# Editing an antibody Fv against Dps

The target is Dps, a DNA-binding ferritin-like protein.

Target sequence: MIEDLVSRVFAMRNAAHLAHWSTKSYAEHKALGKFYDELIDKIDSIIEAYQGWFGLIGEVRMIVMSKKDIAEAIRTDLTWMGANRDKICKKNTMMENLIDDLMQLYSTTHYKLVNLK

Starting Fv, with VH and VL each numbered sequentially: VH: DVQLQESGPSLVKPSQTLSLTCSVTGDSFSIKRWSWIRKFPGNRLEYMGYVDHKGETDYNPSLKSRISITRDTSKNQYYLDLNSVTTEDTATYYCANGLLNYWGQGTLVTVSA VL: DIVLTQSPATLSVTPGNSVSLSCRASQSIVFALHWYQQKSHESPRLLIKFISMRASGIPSRFSGSGSGTDFTLSINSVETEDFGMYFCQQSDDDPWTFGGGTKLEIK

Predicted starting complex, target first:
């Protein structure tokens, strides 16, 4: 489960970076730039905590984001994280705090992308 | 577990600076942001802003020229300074983490001549 | 600013009965809508994160639902320790804002 999260976050980080370069919206450009930068810090903290509590993670498969719309991709993975939060966190409070922080980043970024003009 | 506790004066005169300290104890590894919130008479809550583990801040625009949130990581303490207070700043002040799931007990600060 | 309007302002209930508390947002909220309980002389306590996710240690009689601009906190079989103030809070847009609260009191 944790390995699936890492796969999704790396794919999302890359997709957001590419969307950041290709967008013609200055507001979208700034929102995506902040997003993929913060993603790396948050997943690093999550995995350090996970490994401290539960041991080394297994093999992570590198995947490619299939969705064309970055806002839709963010919402899709936010929904996936919500559905799998308890399995990822294994009832550990530190893990819950870190995952909720990641979910907050996704939610705020999606809000910005949908409401920018 | 993480515990937060506010400290500072309970009475401040108008035009002065309100200064409060948040002391954090316990395991705070997962806490990356520290926030201040206040509750006015009449149960209105206002998010004031935060400082994060990198020292970056974000403030409620309604307070932006008057507020400063700072930290001393060696003491695990976080500070609120609110300048040029008026009686409208009378409230119970809380510190909390960035996701607002750990709160201090709150401290009532009265602004009165 | 996203304005959160809670209703009713006061809700009287006999213990054992179920209640629903409403939070309406002035703009659509994607996901980051949260619920807090505050009893007299206590600090706020997080009940529900992200619309429907119970915080650690929160009894299953508390549940959250909603989407868009309309959100609900439900309490099945209210217990005497549940009386107090309830606030919704959003963190989708800056500045973060709270609702005006609903007071839950014994009938």
């Amino acid at each position: 489960m944790i390995e699936d999260l890492v796969s999704r976050v790396f794919a999302m980080r890359n997709a957001a970076h590419l969307a950041h370069w290709s967008t013609k919206s200055y507001a979208e450009h700034k929102a995506l730039g902040k997003f993929y930068d913060e993603l790396i810090d948050k997943i690093d903290s999550i995995i350090e905590a996970y490994q401290g509590w539960f041991g080394l993670i297994g093999e992570v498969r590198m995947i490619v984001m299939s969705k064309k719309d970055i806002a839709e991709a963010i919402r899709t993975d936010l929904t996936w994280m919500g559905a799998n939060r308890d399995k990822i966190c294994k009832k550990n409070t530190m893990m819950e705090n870190l995952i909720d922080d990641l979910m907050q980043l996704y939610s705020t970024t999606h809000y910005k992308l949908v409401n920018l003009k | 577990d993480v515990q937060l506790q506010e400290s500072g004066p309970s009475l401040v005169k108008p035009s002065q600076t309100l200064s409060l300290t948040c002391s954090v104890t316990g395991d705070s590894f997962s806490i990356k942001r520290w926030s201040w919130i206040r509750k006015f008479p009449g149960n209105r809550l206002e998010y004031m802003g935060y400082v994060d583990h990198k020292g970056e801040t974000d403030y409620n625009p309604s307070l932006k020229s008057r507020i400063s949130i700072t930290r001393d990581t060696s003491k695990n303490q976080y500070y609120l300074d609110l300048n040029s207070v008026t009686t409208e700043d009378t409230a119970t002040y809380y510190c909390a983490n960035g996701l607002l799931n750990y709160w201090g007990q709150g401290t009532l600060v009265t602004v009165s001549a | 600013d996203i304005v959160l309007t809670q209703s009713p302002a006061t809700l009287s209930v006999t213990p054992g009965n179920s209640v629903s508390l409403s939070c309406r947002a002035s703009q659509s909220i994607v996901f980051a809508l949260h619920w807090y309980q505050q009893k007299s002389h206590e600090s706020p306590r997080l009940l529900i994160k992200f619309i429907s996710m119970r915080a650690s240690g929160i009894p299953s009689r508390f549940s959250g639902s909603g989407s868009g601009t309309d959100f609900t906190l439900s309490i099945n079989s209210v217990e005497t320790e549940d009386f107090g103030m309830y606030f919704c809070q959003q963190s989708d847009d800056d500045p973060w804002t709270f609702g005006g609260g609903t007071k839950l009191e014994i009938k």

All structures and binding outcomes here come from computation, not measurement.

## Trial 1: VL V30L

Against the starting design, the VL V30L variant ties on predicted affinity. In CDR-L1, valine rests against target R75 and H110, and leucine meets the same two residues. The extra carbon finds no new partner, so one nonpolar side chain seems to serve about as well as the other. Valine stays.

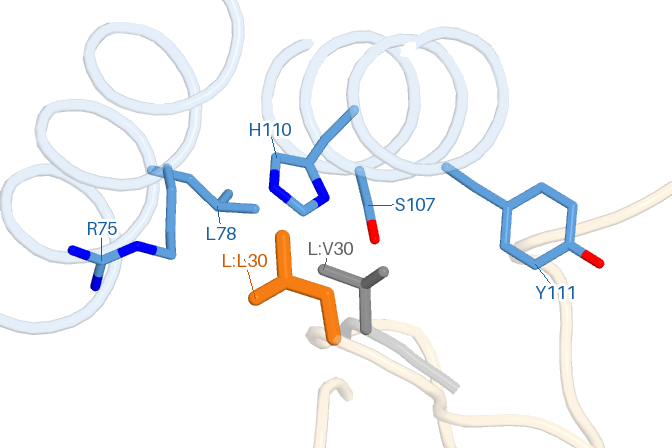
VL V30L near target R75, H110 and Y111, with the old side chain in gray, the new one in orange and target residues in blue. In every panel, a dashed line is a polar contact in that particular model; the text goes by what most predictions agree on, which may be fewer bonds.

## Trial 2: VL M53V and VL D93V

Computed for VL M53V with VL D93V: much weaker binding than the starting design. In CDR-L2, methionine reaches target G82 and M103, whereas the shorter valine touches R85 instead. In CDR-L3, aspartate hydrogen-bonds to target Y111, and valine keeps only the packing against it. Framework residue VL I2 also loses touch with Y111. Either the lost reach or the lost polar group could be costly, but the pair does not separate them. Both edits are dropped.

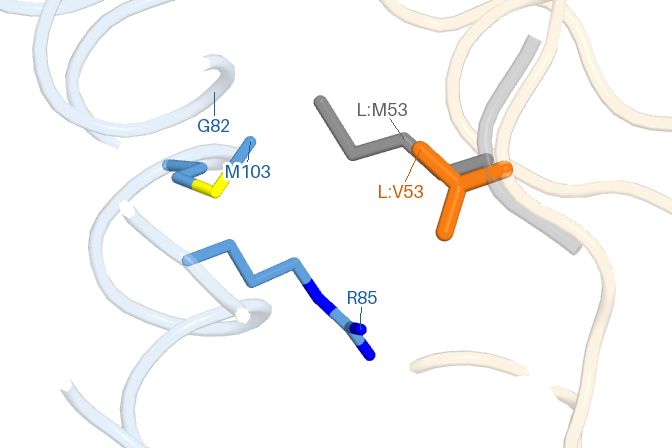
VL M53V with target G82, R85 and M103.

## Trial 3: VL D92L

If the binder takes on VL D92L, its engagement with the target will likely be impaired. This CDR-L3 aspartate hydrogen-bonds to target S107 and lies against Y111. Leucine can still pack on the ring, but its side chain has nothing to offer a hydroxyl. The VL I2 contact with Y111 and the backbone hydrogen bond from VL S91 to target T108 also disappear, while VH D27 picks up target M94. The carboxylate appears better suited to this polar spot, and it stays.

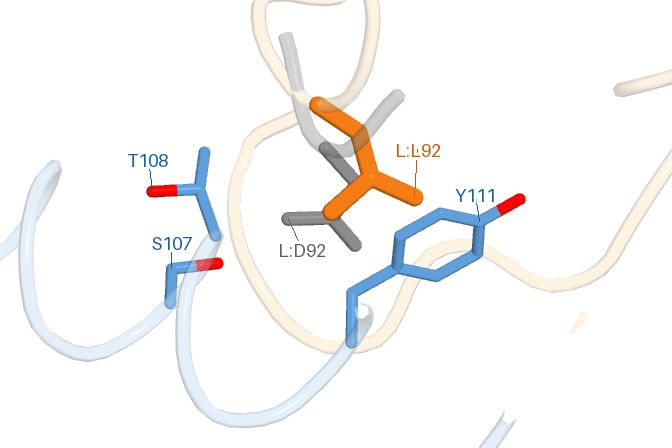
VL D92L with target S107, T108 and Y111.

## Trial 4: VL F31A

VL F31A, compared with the starting design, is predicted to enhance affinity. The CDR-L1 phenylalanine packs against target L78, M103 and S107. Alanine gives up that packing, but its backbone now hydrogen-bonds to S107, and neighboring VL V30 reaches S107 too. A plausible reading is that the ring holds the loop away from the target helix, and removing it lets the main chain settle in. A side chain with many contacts can still be a hindrance. This variant becomes the best design so far.

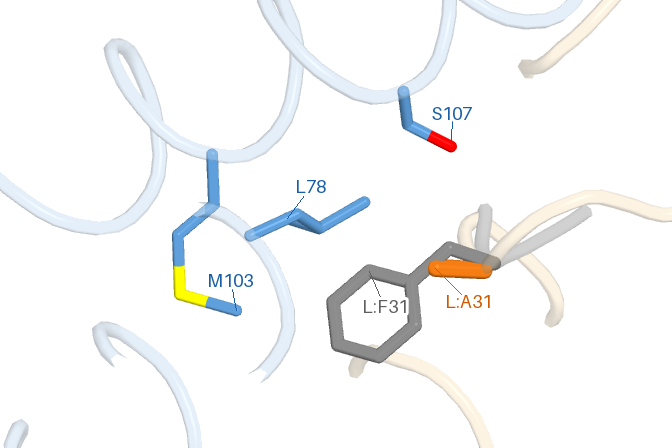
VL F31A with target L78, M103 and S107.

## Trial 5: VH S28L and VL V30S

Against the best design so far, the variant with VH S28L and VL V30S wins on predicted affinity. VH position 28, in CDR-H1, has no lasting target contact as either residue, although adjacent VH F29 gains packing on target S45 and L98.

At VL position 30, serine keeps valine's contacts with target S107, H110 and Y111. It loses a backbone hydrogen bond to R75 but gains hydrogen bonds to H110 and the main chain of Y111. A small hydroxyl suits those polar partners, though either edit could account for the gain. Both are carried forward.

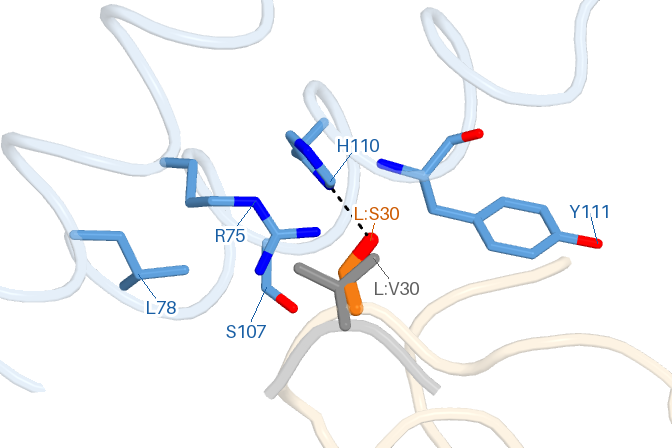
VL V30S with target R75, S107, H110 and Y111.

## Trial 6: VL L33F

Computed for VL L33F: tighter binding than the best design so far. Neither leucine nor phenylalanine at this CDR-L1 position makes steady contact with the target, and the only change elsewhere is that VH L99 stops touching target N97. The contacts do not explain the gain. The larger ring may support the loop from within the domain, but that is conjecture. The edit is kept.

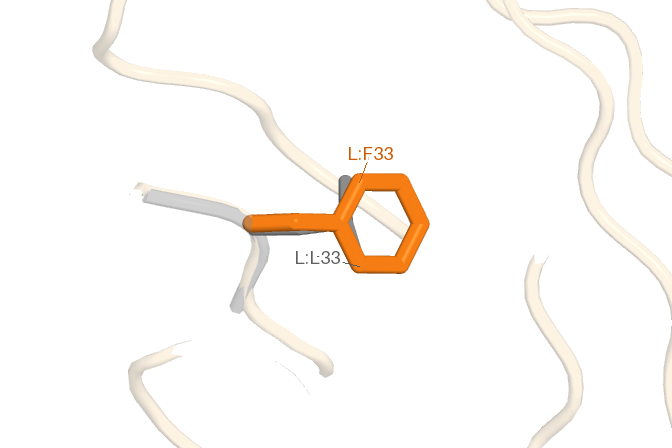
VL L33F, with no target residue close enough to be drawn.

## Trial 7: VL S28R

If the binder takes on VL S28R, its engagement with the target will likely be preserved. Serine at this CDR-L1 position only grazes target Y111 and N115, and so does arginine, despite its length and charge. VL D93 gains a hydrogen bond to Y111 without a clear benefit. The position seems too peripheral for the swap to matter, and serine stays.

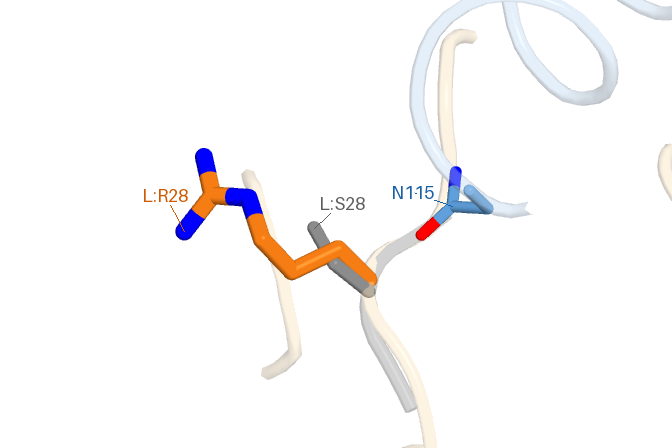
VL S28R with target N115.

## Trial 8: VH Y102I and VL A32W

VH Y102I with VL A32W, compared with the best design so far, is predicted to reduce affinity sharply. Beforehand, the CDR-H3 tyrosine hydrogen-bonds to target N97, and the CDR-L1 alanine bonds to target S107 through its backbone. The variant cannot be placed reliably on the target, so its contacts are unknown. Tryptophan could crowd a loop that lies close to the helix, and isoleucine lacks tyrosine's hydroxyl, but neither can be blamed alone. Both edits are discarded.

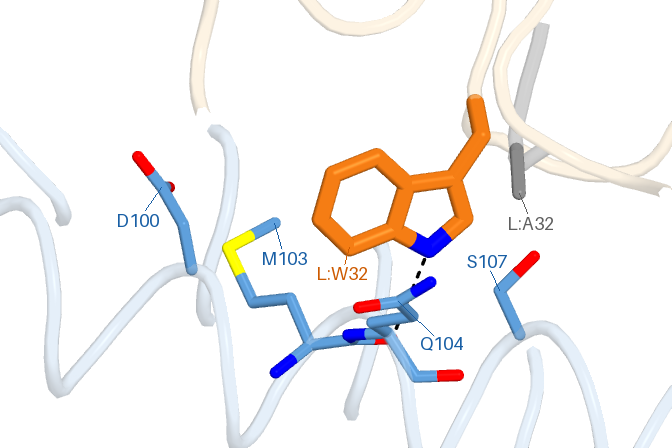
VL A32W with target D100, M103, Q104 and S107.

## Trial 9: VL S91R

Against the best design so far, the VL S91R variant comes out level on predicted affinity. The CDR-L3 serine hydrogen-bonds to target Q104, and its backbone bonds to both Q104 and T108. Arginine retains a hydrogen bond to Q104 and the backbone bond to T108, trading the other backbone bond for packing on Q104. VH L99 also regains target N97. Two very different polar side chains apparently satisfy the same glutamine, and serine is retained.

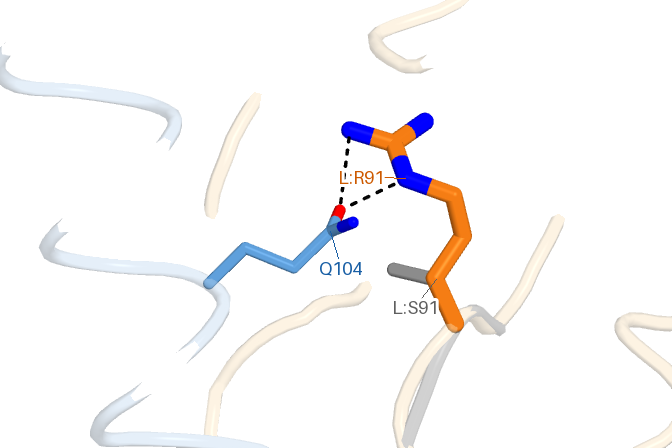
VL S91R with target Q104.

## Trial 10: VH Y102D

Computed for VH Y102D: binding essentially unaltered from the best design so far. Tyrosine's hydrogen bond to target N97 is lost, and the shorter aspartate finds no steady partner. VH S30 loses packing on N97, VH L99 loses target D101, and VL S91 loses its backbone bond to target T108. Surprisingly, these losses carry no clear cost. The tyrosine's bond looks dispensable, perhaps because other VH residues also engage N97. With nothing gained, tyrosine stays.

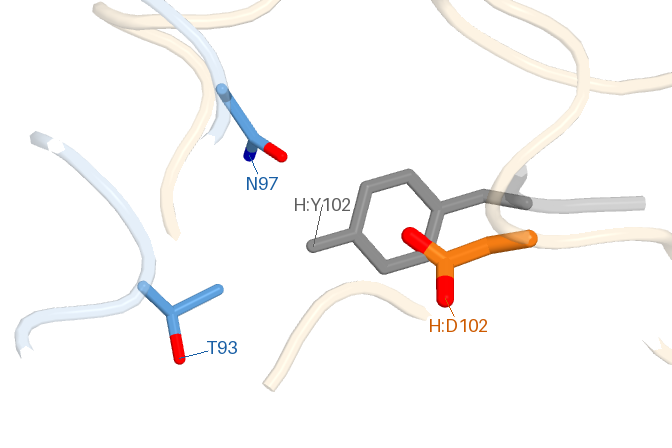
VH Y102D with target T93 and N97.

## Trial 11: VH D27N

If the binder takes on VH D27N, its engagement with the target is expected to hold steady. The edit removes a negative charge from CDR-H1 while keeping nearly the same shape. Both residues merely brush target M94, and VH L99 picks up target N97. With no charged partner in contact, the carboxylate seems to matter little. The edit is not adopted.

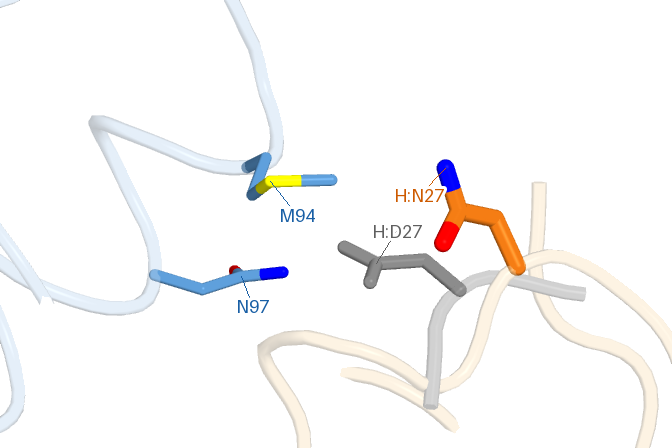
VH D27N with target M94 and N97.

## Trial 12: VL S30I

VL S30I, compared with the best design so far, is predicted to reduce affinity greatly. Serine's hydrogen bonds to target H110 and the Y111 backbone vanish, as does its packing on Y111. Isoleucine rests on target R75 and H110, just as valine and leucine did in trial 1, and VL D92 loses its packing on target S107.

This single edit suggests that a small hydrogen-bonding side chain fits here better than a nonpolar one. It also supports a role for serine in trial 5, without settling what VH L28 contributes. Serine stays.

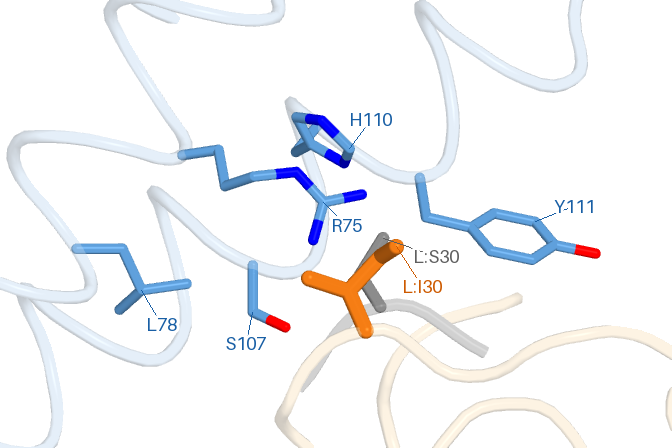
VL S30I with target R75, H110 and Y111.

## Trial 13: VH I31M

Against the best design so far, the VH I31M variant ties on modelled affinity. Isoleucine in CDR-H1 hardly reaches target N97, while the longer, more flexible methionine packs against it. Neighboring VH S30 loses its own packing on N97, however, so the contact seems to be handed from one residue to the next with no net gain. Isoleucine is retained.

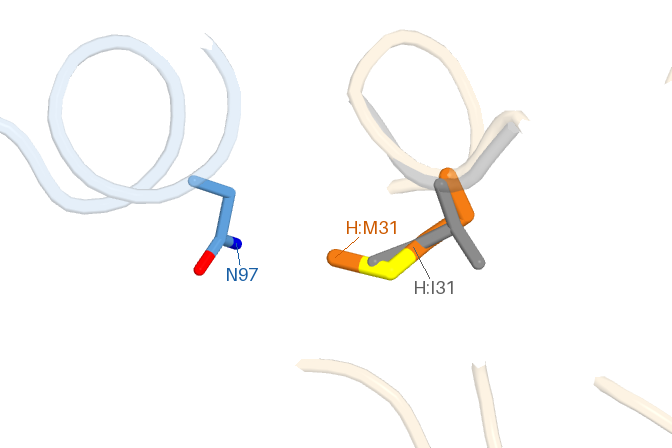
VH I31M with target N97.

## Trial 14: VL D92Q

Computed for VL D92Q: weaker binding than the best design so far. Glutamine still hydrogen-bonds to target S107, adds a bond to its backbone and keeps the contact with Y111. Yet it loses aspartate's packing on S107, VL S30 stops packing on Y111, and VL S91 loses its backbone bond to target T108.

Since both leucine and glutamine fall short here, hydrogen bonding alone does not seem to be enough. Aspartate's compact shape, its charge or both may be what matters. It remains in place.

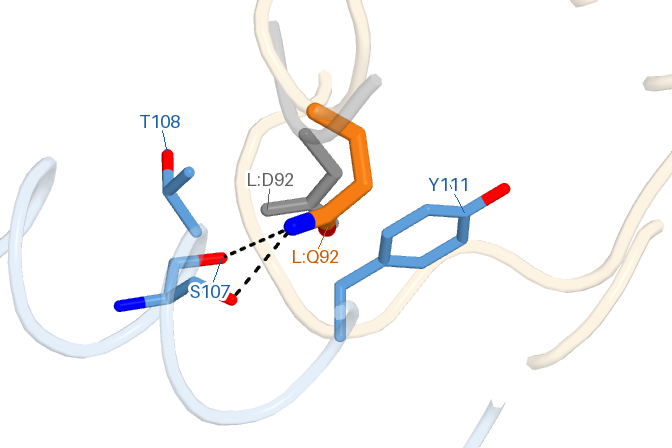
VL D92Q with target S107, T108 and Y111.

## Trial 15: VL A31L

If the binder takes on VL A31L, its engagement with the target will likely be unchanged. Leucine keeps alanine's backbone hydrogen bond to target S107 and adds packing on target L78. The position therefore need not be tiny. Alanine and leucine both allow the backbone bond that was absent with phenylalanine, which suggests that this bond counts for more than covering L78. Alanine stays.

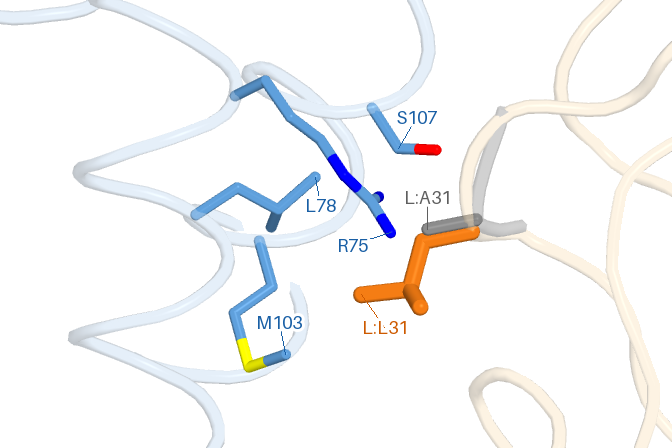
VL A31L with target L78, M103 and S107.

## Trial 16: VH N101Q and VL F50H

VH N101Q with VL F50H, compared with the best design so far, is predicted to lower affinity severely. The CDR-H3 asparagine hydrogen-bonds to target N97, and the CDR-L2 phenylalanine lies across target D100, M103 and Q104. No dependable binding arrangement emerges for the variant. Glutamine's extra length might misplace the amide, and the smaller, more polar histidine might cover M103 poorly, but their effects cannot be separated. Neither edit is kept.

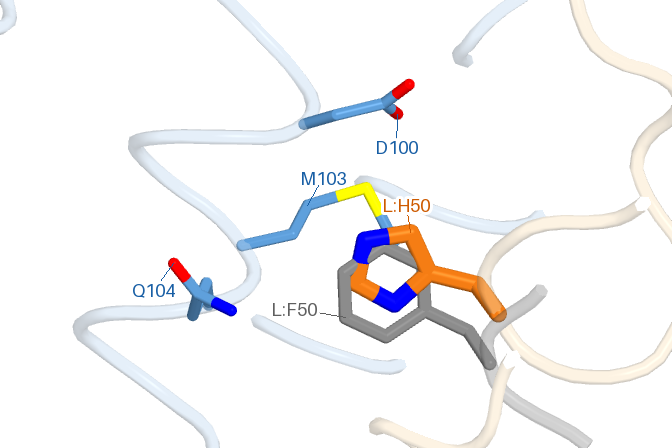
VL F50H with target D100, M103 and Q104.

## The best design overall

The best design comes from trial 6 and carries VH S28L with VL V30S, F31A and L33F. It is predicted to bind far more strongly than the starting design, and its interface is modelled with confidence.

Final sequence: VH: DVQLQESGPSLVKPSQTLSLTCSVTGDLFSIKRWSWIRKFPGNRLEYMGYVDHKGETDYNPSLKSRISITRDTSKNQYYLDLNSVTTEDTATYYCANGLLNYWGQGTLVTVSA VL: DIVLTQSPATLSVTPGNSVSLSCRASQSISAAFHWYQQKSHESPRLLIKFISMRASGIPSRFSGSGSGTDFTLSINSVETEDFGMYFCQQSDDDPWTFGGGTKLEIK

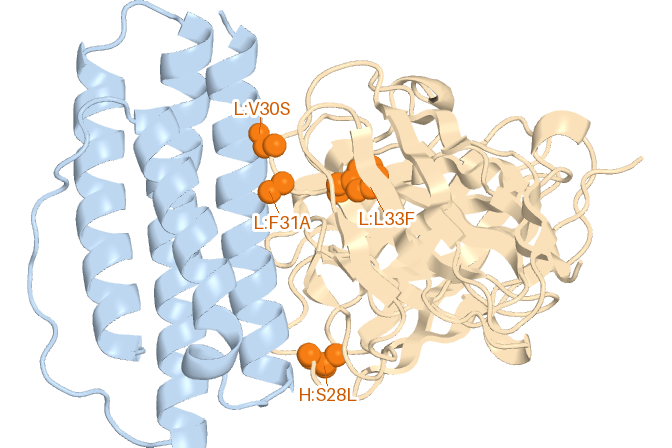
The whole final complex, with the target in pale blue, the binder in pale orange and side chains that differ from the start as orange spheres.

## What this target wants from a binder

The predictions favor a close, polar fit along the target helix bearing S107, H110 and Y111. VL position 30 does best with a small hydrogen-bonding serine, and VL position 92 with aspartate. The backbones of VL positions 31 and 32 bond to S107, with alanine or leucine suiting position 31. VL position 91 can meet target Q104 with serine or arginine. Away from the contact surface, phenylalanine is favored over leucine at VL position 33.

The rest of the modelled interface is not tested one residue at a time. VH F29 covers a largely nonpolar patch including target A49, M94 and L98, while VH S30 and N101 hydrogen-bond to target N97. VH L99 and VL F50 pack around target D100 and Q104, and VL I2, Q27 and D93 surround target Y111. Lysines at VH position 54 and VL position 49 form salt bridges with target D41 and D100, respectively.

The predictions argue against nonpolar side chains at VL position 30, phenylalanine at VL position 31, and leucine or glutamine at VL position 92. They also disfavor three pairs: VL M53V with VL D93V, VH Y102I with VL A32W, and VH N101Q with VL F50H. The single swaps tried at VH positions 27, 31 and 102 and VL position 28 make little predicted difference, so further effort is probably better spent on how closely CDR-L1 and CDR-L3 fit the helix.